Scientist: The target is an HDIG domain protein from Brachyspira, possibly a single domain of it: MGKRYKDDEMRKIILENDNKEYPNYITGALLHARVSSIITEKEFSITDKEILNAIESHTVGHRNMTMLEKIIYAADYLEPTRNIPAADKIREKIFTDFDNAFLEVVLESINFVLSKKQYLSDKTIELYNSLVIK

The starting design is an 85-residue minibinder: MSFGRKVLSIALQLGLKVNPKMAFAALQFTALKVLIEELKKNPKKAKEYNKRLQKLAKKYKKKGLTEESVRELHEKMAEILDELQ

Predicted complex (target, then binder):
């Protein structure tokens, strides 16, 4: 199927804005995360760094996610038009057992990346590890 | 009902489990994410809607953030996002 994500277009936006070329193994989610932050700042004139950082981190996470960042991360995964059986189970739990449900969202995100044989971000690994050492 | 309204509802409910200030932030971020996708289809429309949403959010922040005021904000934001469909 045709994907709406255009990696070459995103790379061009990042090159023009940051003067940086990402290695070819950096795909999809990481490119989208940076482009979303760039668009937020440049097209919507939003300069608040907390907002820009939250937008940038919402697809891959990081080891010290704030509760706001976790909510955004989970809401994006649980978007109701997704027809994924694992998401249905998580939706049942997220409002009553947020911590366990959030861990499951992170696990599903990792499983998806691995199933596509895509690059798994060190930040996503750090997020997962931070949730399980508690 | 638009997909924007559905995502916004999830963000509201999760945010309110924490406090009204968190719910307010969650609504703003979620609406912004919806408009980033609209920017690809109709950039002028996306920017105009963002101005309306930001003005609305500023009004409610000045009123004071309670569960009641944030739920009211949510409904008004959802009505605006429904216009995108």
């Amino acid at each position: 199927m045709g994907k709406r994500y255009k990696d070459d277009e995103m790379r061009k936006i990042i090159l023009e804005n940051d003067n940086k070329e990402y290695p070819n193994y950096i795909t999809g989610a990481l490119l989208h995360a940076r482009v979303s932050s760039i668009i937020t700042e440049k097209e919507f004139s939003i300069t608040d760094k907390e907002i820009l950082n939250a937008i940038e981190s919402h697809t891959v996470g990081h080891r010290n996610m704030t509760m706001l960042e976790k909510i955004i991360y989970a809401a994006d995964y649980l978007e109701p038009t997704r027809n994924i059986p694992a998401a249905d189970k998580i939706r049942e739990k997220i409002f009553t057992d947020f911590d366990n449900a959030f861990l499951e969202v992170v696990l599903e995100s990792i499983n998806f990346v691995l199933s596509k044989k895509q690059y798994l971000s060190d930040k996503t690994i750090e997020l997962y590890n931070s949730l399980v050492i508690k | 009902m638009s997909f924007g309204r559905k995502v916004l509802s999830i963000a509201l409910q999760l945010g309110l489990k924490v406090n009204p200030k968190m719910a307010f932030a969650a609504l703003q971020f979620t609406a912004l994410k919806v408009l980033i996708e609209e920017l690809k289809k109709n950039p002028k429309k996306a920017k105009e809607y963002n101005k309306r949403l930001q003005k609305l959010a500023k009004k409610y922040k000045k009123k004071g953030l309670t569960e009641e005021s944030v739920r009211e904000l949510h409904e008004k934001m959802a009505e605006i996002l429904d216009e995108l469909q």

How does it sit on the target?

Colleague: All structures and outcomes here are computed, not measured. The binder's first helix lays Ile10 and Leu14 on a hydrophobic patch around target Phe95. Its second helix puts Phe29 and Leu32 near target Ile55, pairs Lys33 with target Asp76, and rests Leu35 on target Phe44. The third helix reaches target Glu43 and Phe44.

Scientist: Each step edits the reference, the best binder so far. Evaluate Leu35Arg/Asn50Val: is it predicted to be better, worse or equivalent?

Colleague: Worse, so the starting design remains the reference. Both original residues lean on target Phe44, from the second and third helices. The variant cannot be placed reliably on the target, so its contacts are unknown, and neither edit can be blamed alone.

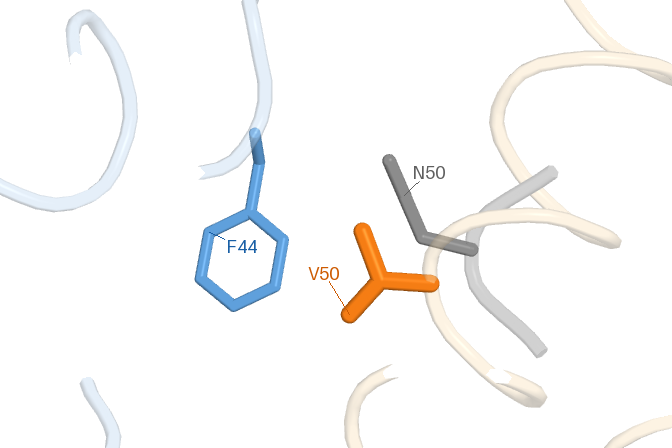
Asn50Val beside target Phe44, with the old side chain gray, the new one orange and the target blue. Only one of the repeated predictions is pictured each time, with dashes for its possible hydrogen bonds; a bond that most other predictions lack is treated as absent in the text.

Scientist: Would Leu39Tyr be expected to raise or lower binding?

Colleague: Raise it, most likely by a lot, and this becomes the reference. On the second helix, leucine touches only target Glu43. Tyrosine hydrogen-bonds to that glutamate and also meets target Ile39 and Phe44, while binder Ala46 and Lys47 gain contact with Phe44. The broad ring probably covers surface that leucine leaves open.

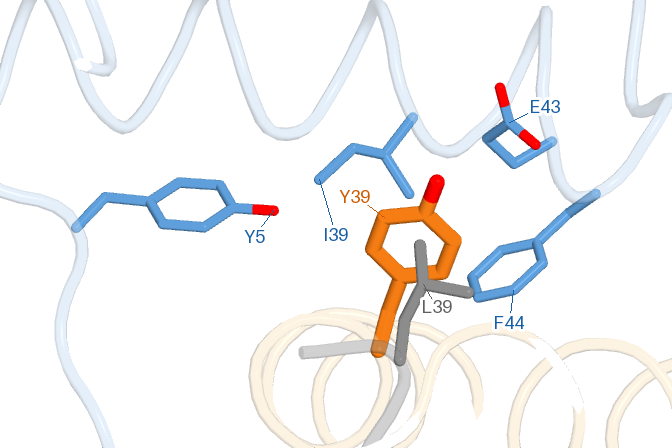
Leu39Tyr with target Tyr5, Ile39, Glu43 and Phe44.

Scientist: Gain, loss or no change from Tyr39Lys?

Colleague: A large predicted loss, so tyrosine stays. Lysine reaches target Ile39 and Glu43 but gives up Phe44 and the hydrogen bond, and binder Leu32 and Ile36 lose target Ile55. A positive charge near glutamate apparently cannot replace the ring's packing.

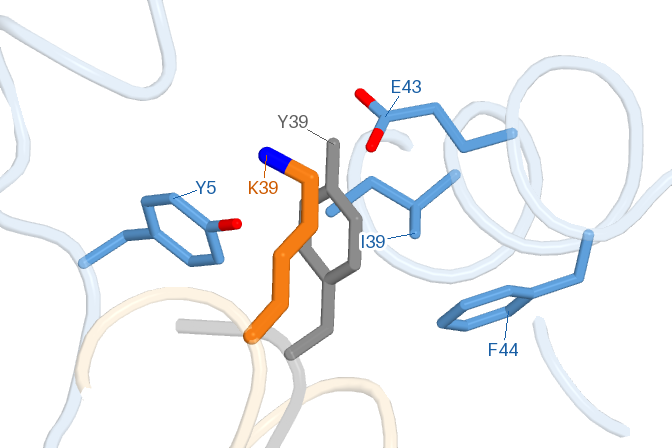
Tyr39Lys with target Tyr5, Ile39, Glu43 and Phe44.

Scientist: Is modelled binding enhanced by Leu32Phe?

Colleague: No, greatly diminished, and the edit is dropped. This second-helix leucine fits among target Thr40, Phe44, Ile46 and Ile55. Phenylalanine keeps both isoleucines and adds Ile51, but loses Thr40 and Phe44, suggesting that the site selects for shape as well as hydrophobicity.

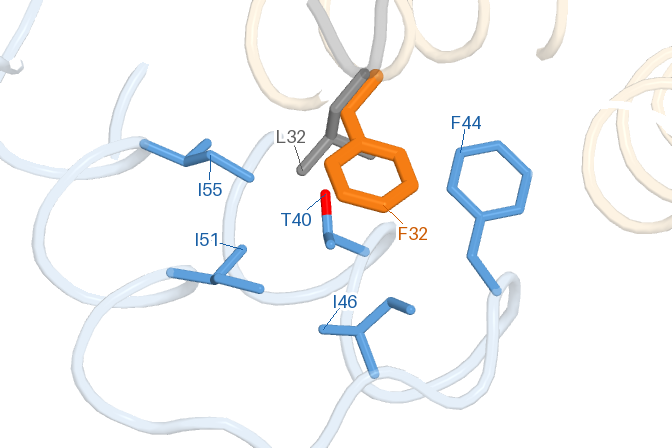
Leu32Phe among target Thr40, Phe44, Ile46, Ile51 and Ile55.

Scientist: Does Asn50Phe strengthen predicted binding?

Colleague: No, it stays about the same, and the reference keeps asparagine. Both side chains touch target Phe44. Phenylalanine exchanges a hydrogen bond to that residue's backbone for contact with target Ile46, which may be an even trade.

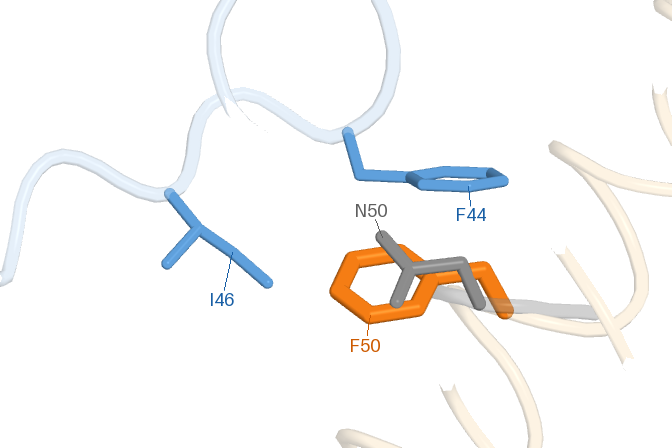
Asn50Phe beside target Phe44 and Ile46.

Scientist: How does Leu14Ile/Phe29Lys compare with the reference in computed affinity?

Colleague: It falls far short, and neither edit is kept. Binder Ile14 retains leucine's partners, target Ile71, Ile94, Phe95 and Phe98. Binder Phe29 lies against target Ala54, Ile55 and Ile72, whereas lysine meets Ile51, Leu68 and Ile72. A charge in such oily surroundings is plausibly costly, though the isoleucine may contribute too.

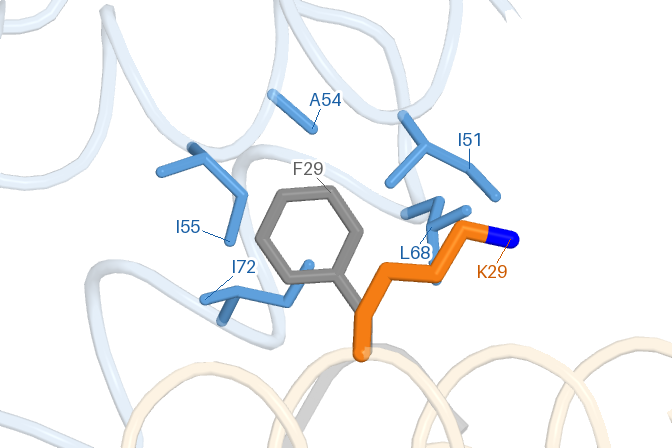
Phe29Lys among target Ile51, Ala54, Ile55, Leu68 and Ile72.

Scientist: Is Ala26Tyr predicted to make a better, worse or equivalent binder?

Colleague: A far worse one, so alanine stays. From the second helix, it only grazes target Leu68, Ile71 and Ile72. Tyrosine presses against Ile71, Ile72 and Ala75, but contacts further along disappear, including binder Glu37's hydrogen bond to target His32. The bulky ring may prop the helix away.

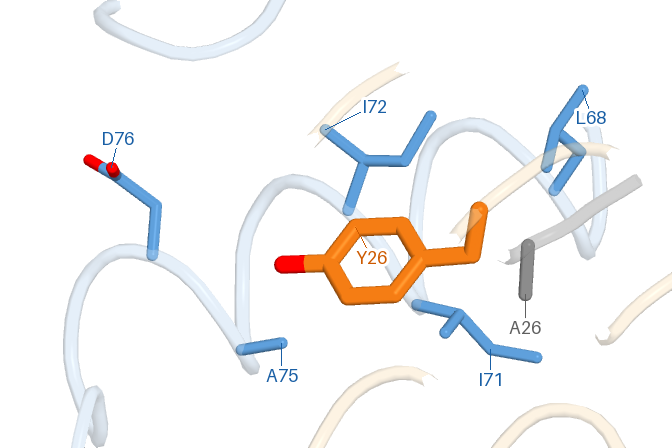
Ala26Tyr with target Leu68, Ile71, Ile72 and Ala75.

Scientist: Should we expect Val18Ile/Tyr39Phe to raise or lower binding?

Colleague: Neither; it would likely be about unchanged, and the reference stands. On the first helix, isoleucine touches target Met67 as valine does. Binder Phe39 keeps tyrosine's packing partners without the hydrogen bond to target Glu43, hinting that the ring matters more than the hydroxyl.

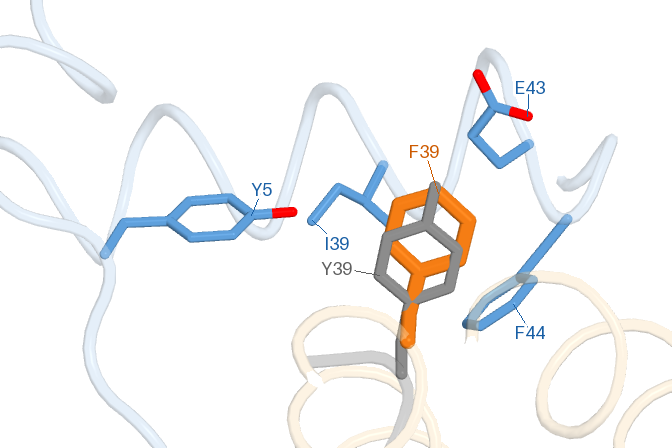
Tyr39Phe with target Tyr5, Ile39, Glu43 and Phe44.

Scientist: Gain, loss or no change from Gln13Phe/Leu14Thr?

Colleague: A large computed loss, so both first-helix edits are dropped. Phenylalanine rests on target Phe95, as glutamine does. Threonine keeps target Ile71 and Ile94 but loses leucine's reach to Phe95 and Phe98. That shorter, more polar side chain is the likelier cause, although the pair does not isolate it.

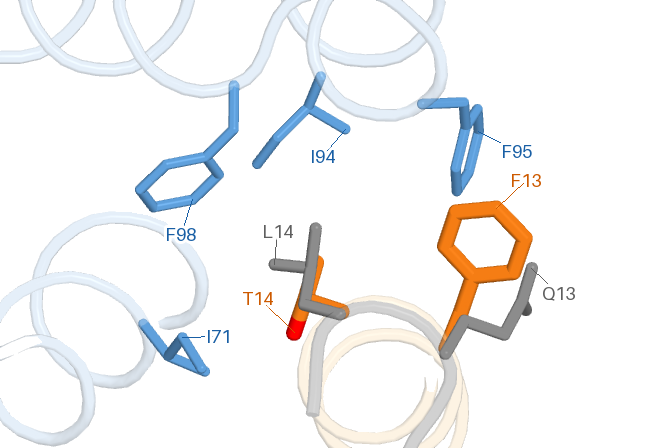
Gln13Phe/Leu14Thr with target Ile71, Ile94, Phe95 and Phe98.

Scientist: Is predicted binding enhanced by Leu14Phe?

Colleague: No, sharply diminished, and leucine stays. The ring meets the same target residues, while binder Ile10 loses target Leu78 and binder Ile36 gains target Phe44. Crowding is possible, but these contacts hardly explain so large a drop.

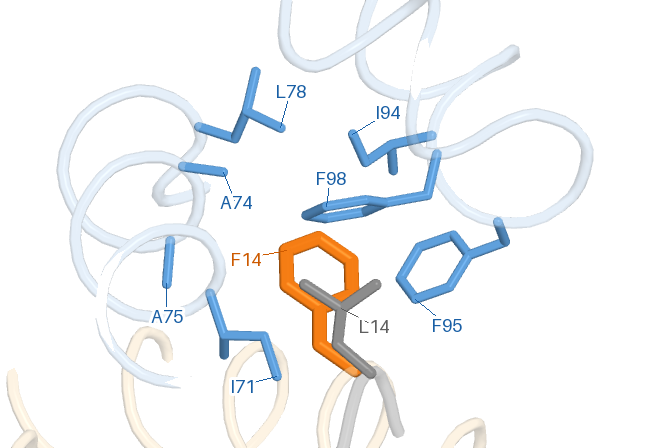
Leu14Phe among target Ile71, Leu78, Ile94, Phe95 and Phe98.

Scientist: Does Ile36Ala/Lys40Leu strengthen modelled binding?

Colleague: Yes, and both second-helix edits enter the reference. Alanine keeps isoleucine's contact with target Ser36 and exchanges Ile55 for Ile39. Leucine gives up lysine's contact with target Tyr5 and hydrogen bond to His32, and also settles on Ile39. Nonpolar cover for that isoleucine may outweigh the losses, which include binder Leu32's contacts with target Phe44 and Ile55. The credit belongs to the pair.

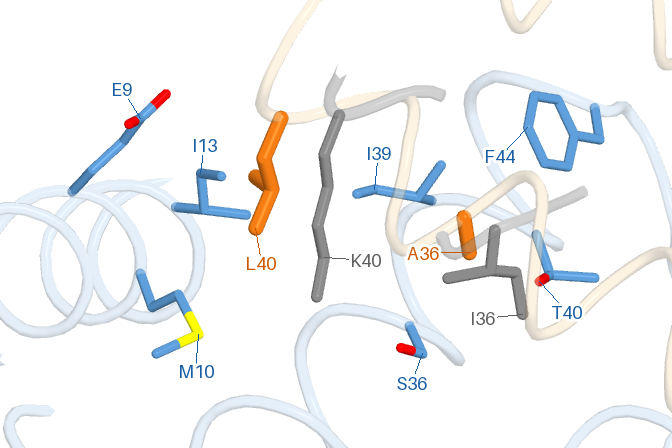
Ile36Ala/Lys40Leu with target Met10, Ser36, Ile39, Thr40 and Phe44.

Scientist: How does Tyr39Phe alone compare with this reference in predicted affinity?

Colleague: It matches closely, and tyrosine is retained. Either ring lies against target Ile39, Glu43 and Phe44. Only the hydrogen bond to Glu43 disappears, so that bond appears to add little.

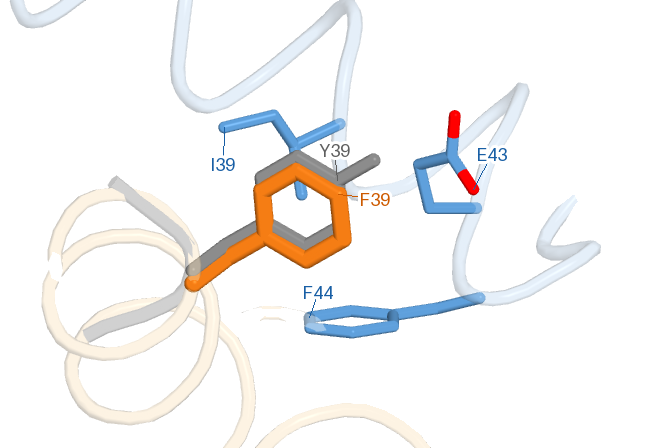
Tyr39Phe beside target Ile39, Glu43 and Phe44.

Scientist: Evaluate Phe3Arg: better, worse or equivalent?

Colleague: A better binder by prediction, and the new reference. Near the start of the first helix, phenylalanine rests against target Glu79. Arginine keeps that contact and adds a salt bridge to target Asp76. A long, positive side chain seems to suit this acidic patch better than a nonpolar ring.

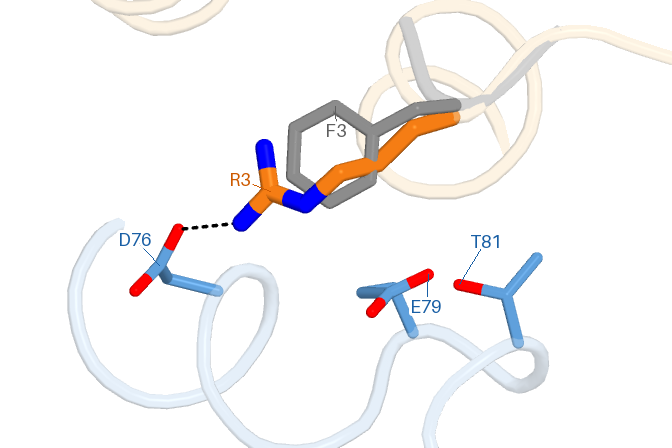
Phe3Arg with target Asp76, Glu79 and Thr81.

Scientist: Would Val7His be expected to raise or lower binding?

Colleague: Lower it, most likely, so valine stays. It sits a turn beyond binder Arg3, against target Ala75 and Glu79. Histidine keeps both and adds Asp76, but other contacts shift, with binder Lys6, Phe29 and Leu32 each losing a partner and Leu40 gaining target Met10. The larger, polar ring may disturb how the helices sit.

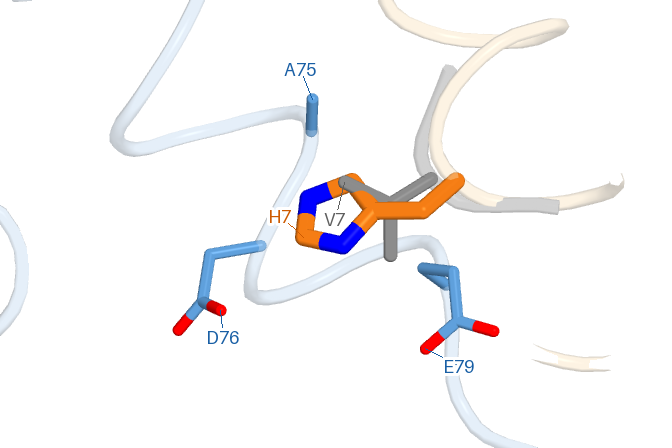
Val7His beside target Ala75, Asp76 and Glu79.

Scientist: Gain, loss or no change from Lys6Gly/Lys33Ile?

Colleague: A predicted gain, and both edits carry forward. Binder Lys6 lies on target Pro80 and Thr81, whereas glycine only brushes Glu79 and Pro80. Binder Ile33 gives up target Ile72 and the salt bridge to Asp76, keeps His58 and adds Ile55. Binder Met1 and Thr30 pick up target Pro80 and Ile72, respectively. With binder Arg3 already pairing with Asp76, nonpolar packing may be worth more than another charge, but the two edits cannot be separated.

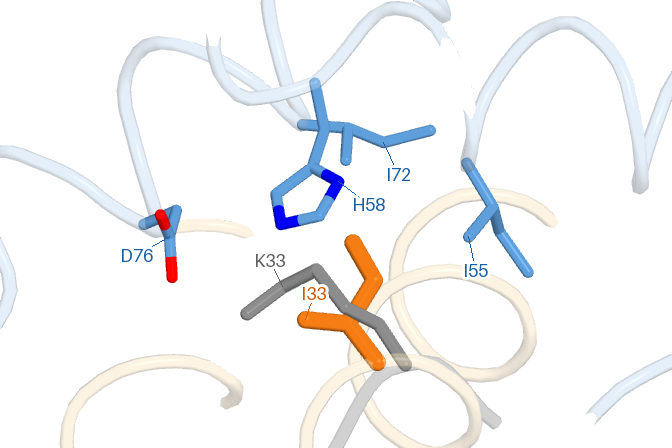
Lys33Ile among target Ile55, His58, Ile72 and Asp76.

Scientist: Is computed binding enhanced by Gln13Trp/Gln54Met?

Colleague: No, essentially unaltered, so neither is kept. Tryptophan touches target Phe95 just as glutamine does. On the third helix, methionine turns a glancing contact with target Ile46 into a fuller one, with no evident benefit to the pair.

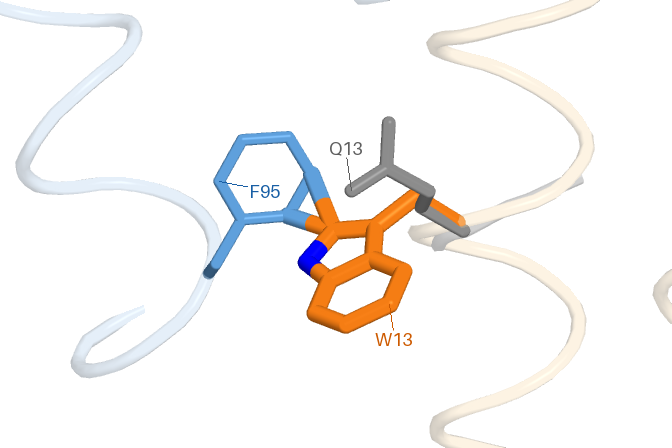
Gln13Trp beside target Phe95.

Scientist: Does Gln54Phe strengthen predicted binding?

Colleague: No, it stays about the same, and the reference stands. Glutamine scarcely reaches target Ile46, and phenylalanine finds no consistent partner, so this position probably lies at the fringe of the interface.

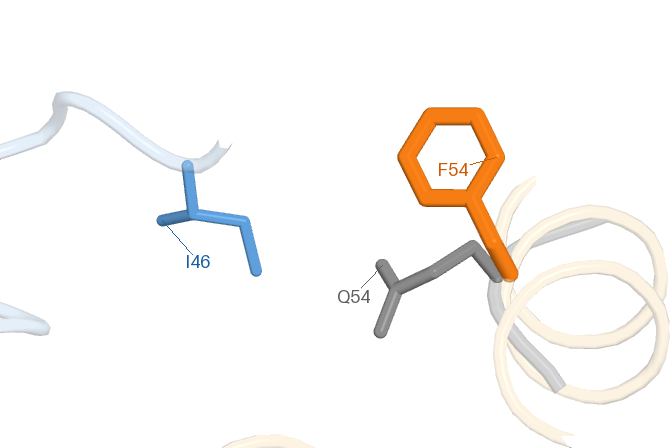
Gln54Phe with target Ile46.

Scientist: Which design comes out best overall?

Colleague: The one carrying Phe3Arg/Lys6Gly/Lys33Ile/Ile36Ala/Leu39Tyr/Lys40Leu. It is predicted to bind far better than the starting design, and its interface is modelled with confidence. Its sequence is: MSRGRGVLSIALQLGLKVNPKMAFAALQFTALIVLAEEYLKNPKKAKEYNKRLQKLAKKYKKKGLTEESVRELHEKMAEILDELQ

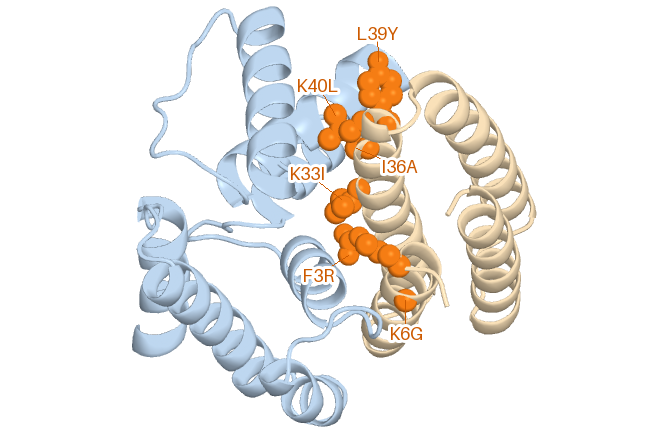
The whole final complex, with the target pale blue, the binder pale orange and the side chains that differ from the start as orange spheres.

Scientist: What does this target want from a binder?

Colleague: The predictions favor a closely fitted hydrophobic face. Binder Ile10 and Leu14 cover the patch around target Phe95, while binder Phe29 and Leu32 lie along target Ile72, Ile51, Ile55 and Ile46. At binder position 39 they favor an aromatic ring against target Ile39, Glu43 and Phe44, with the hydroxyl optional, and at position 3 an arginine facing target Asp76 and Glu79. Binder Ala36 with Leu40, and Gly6 with Ile33, are favored as pairs.

They argue against rings at binder positions 7, 14, 26 and 32, where aliphatic side chains fare better, and against lysine at 39. Threonine or isoleucine at 14, lysine at 29 and arginine at 35 are also suspect, though each appears only alongside another edit. Larger hydrophobic side chains at 13, 18, 50 and 54 bring no evident predicted gain.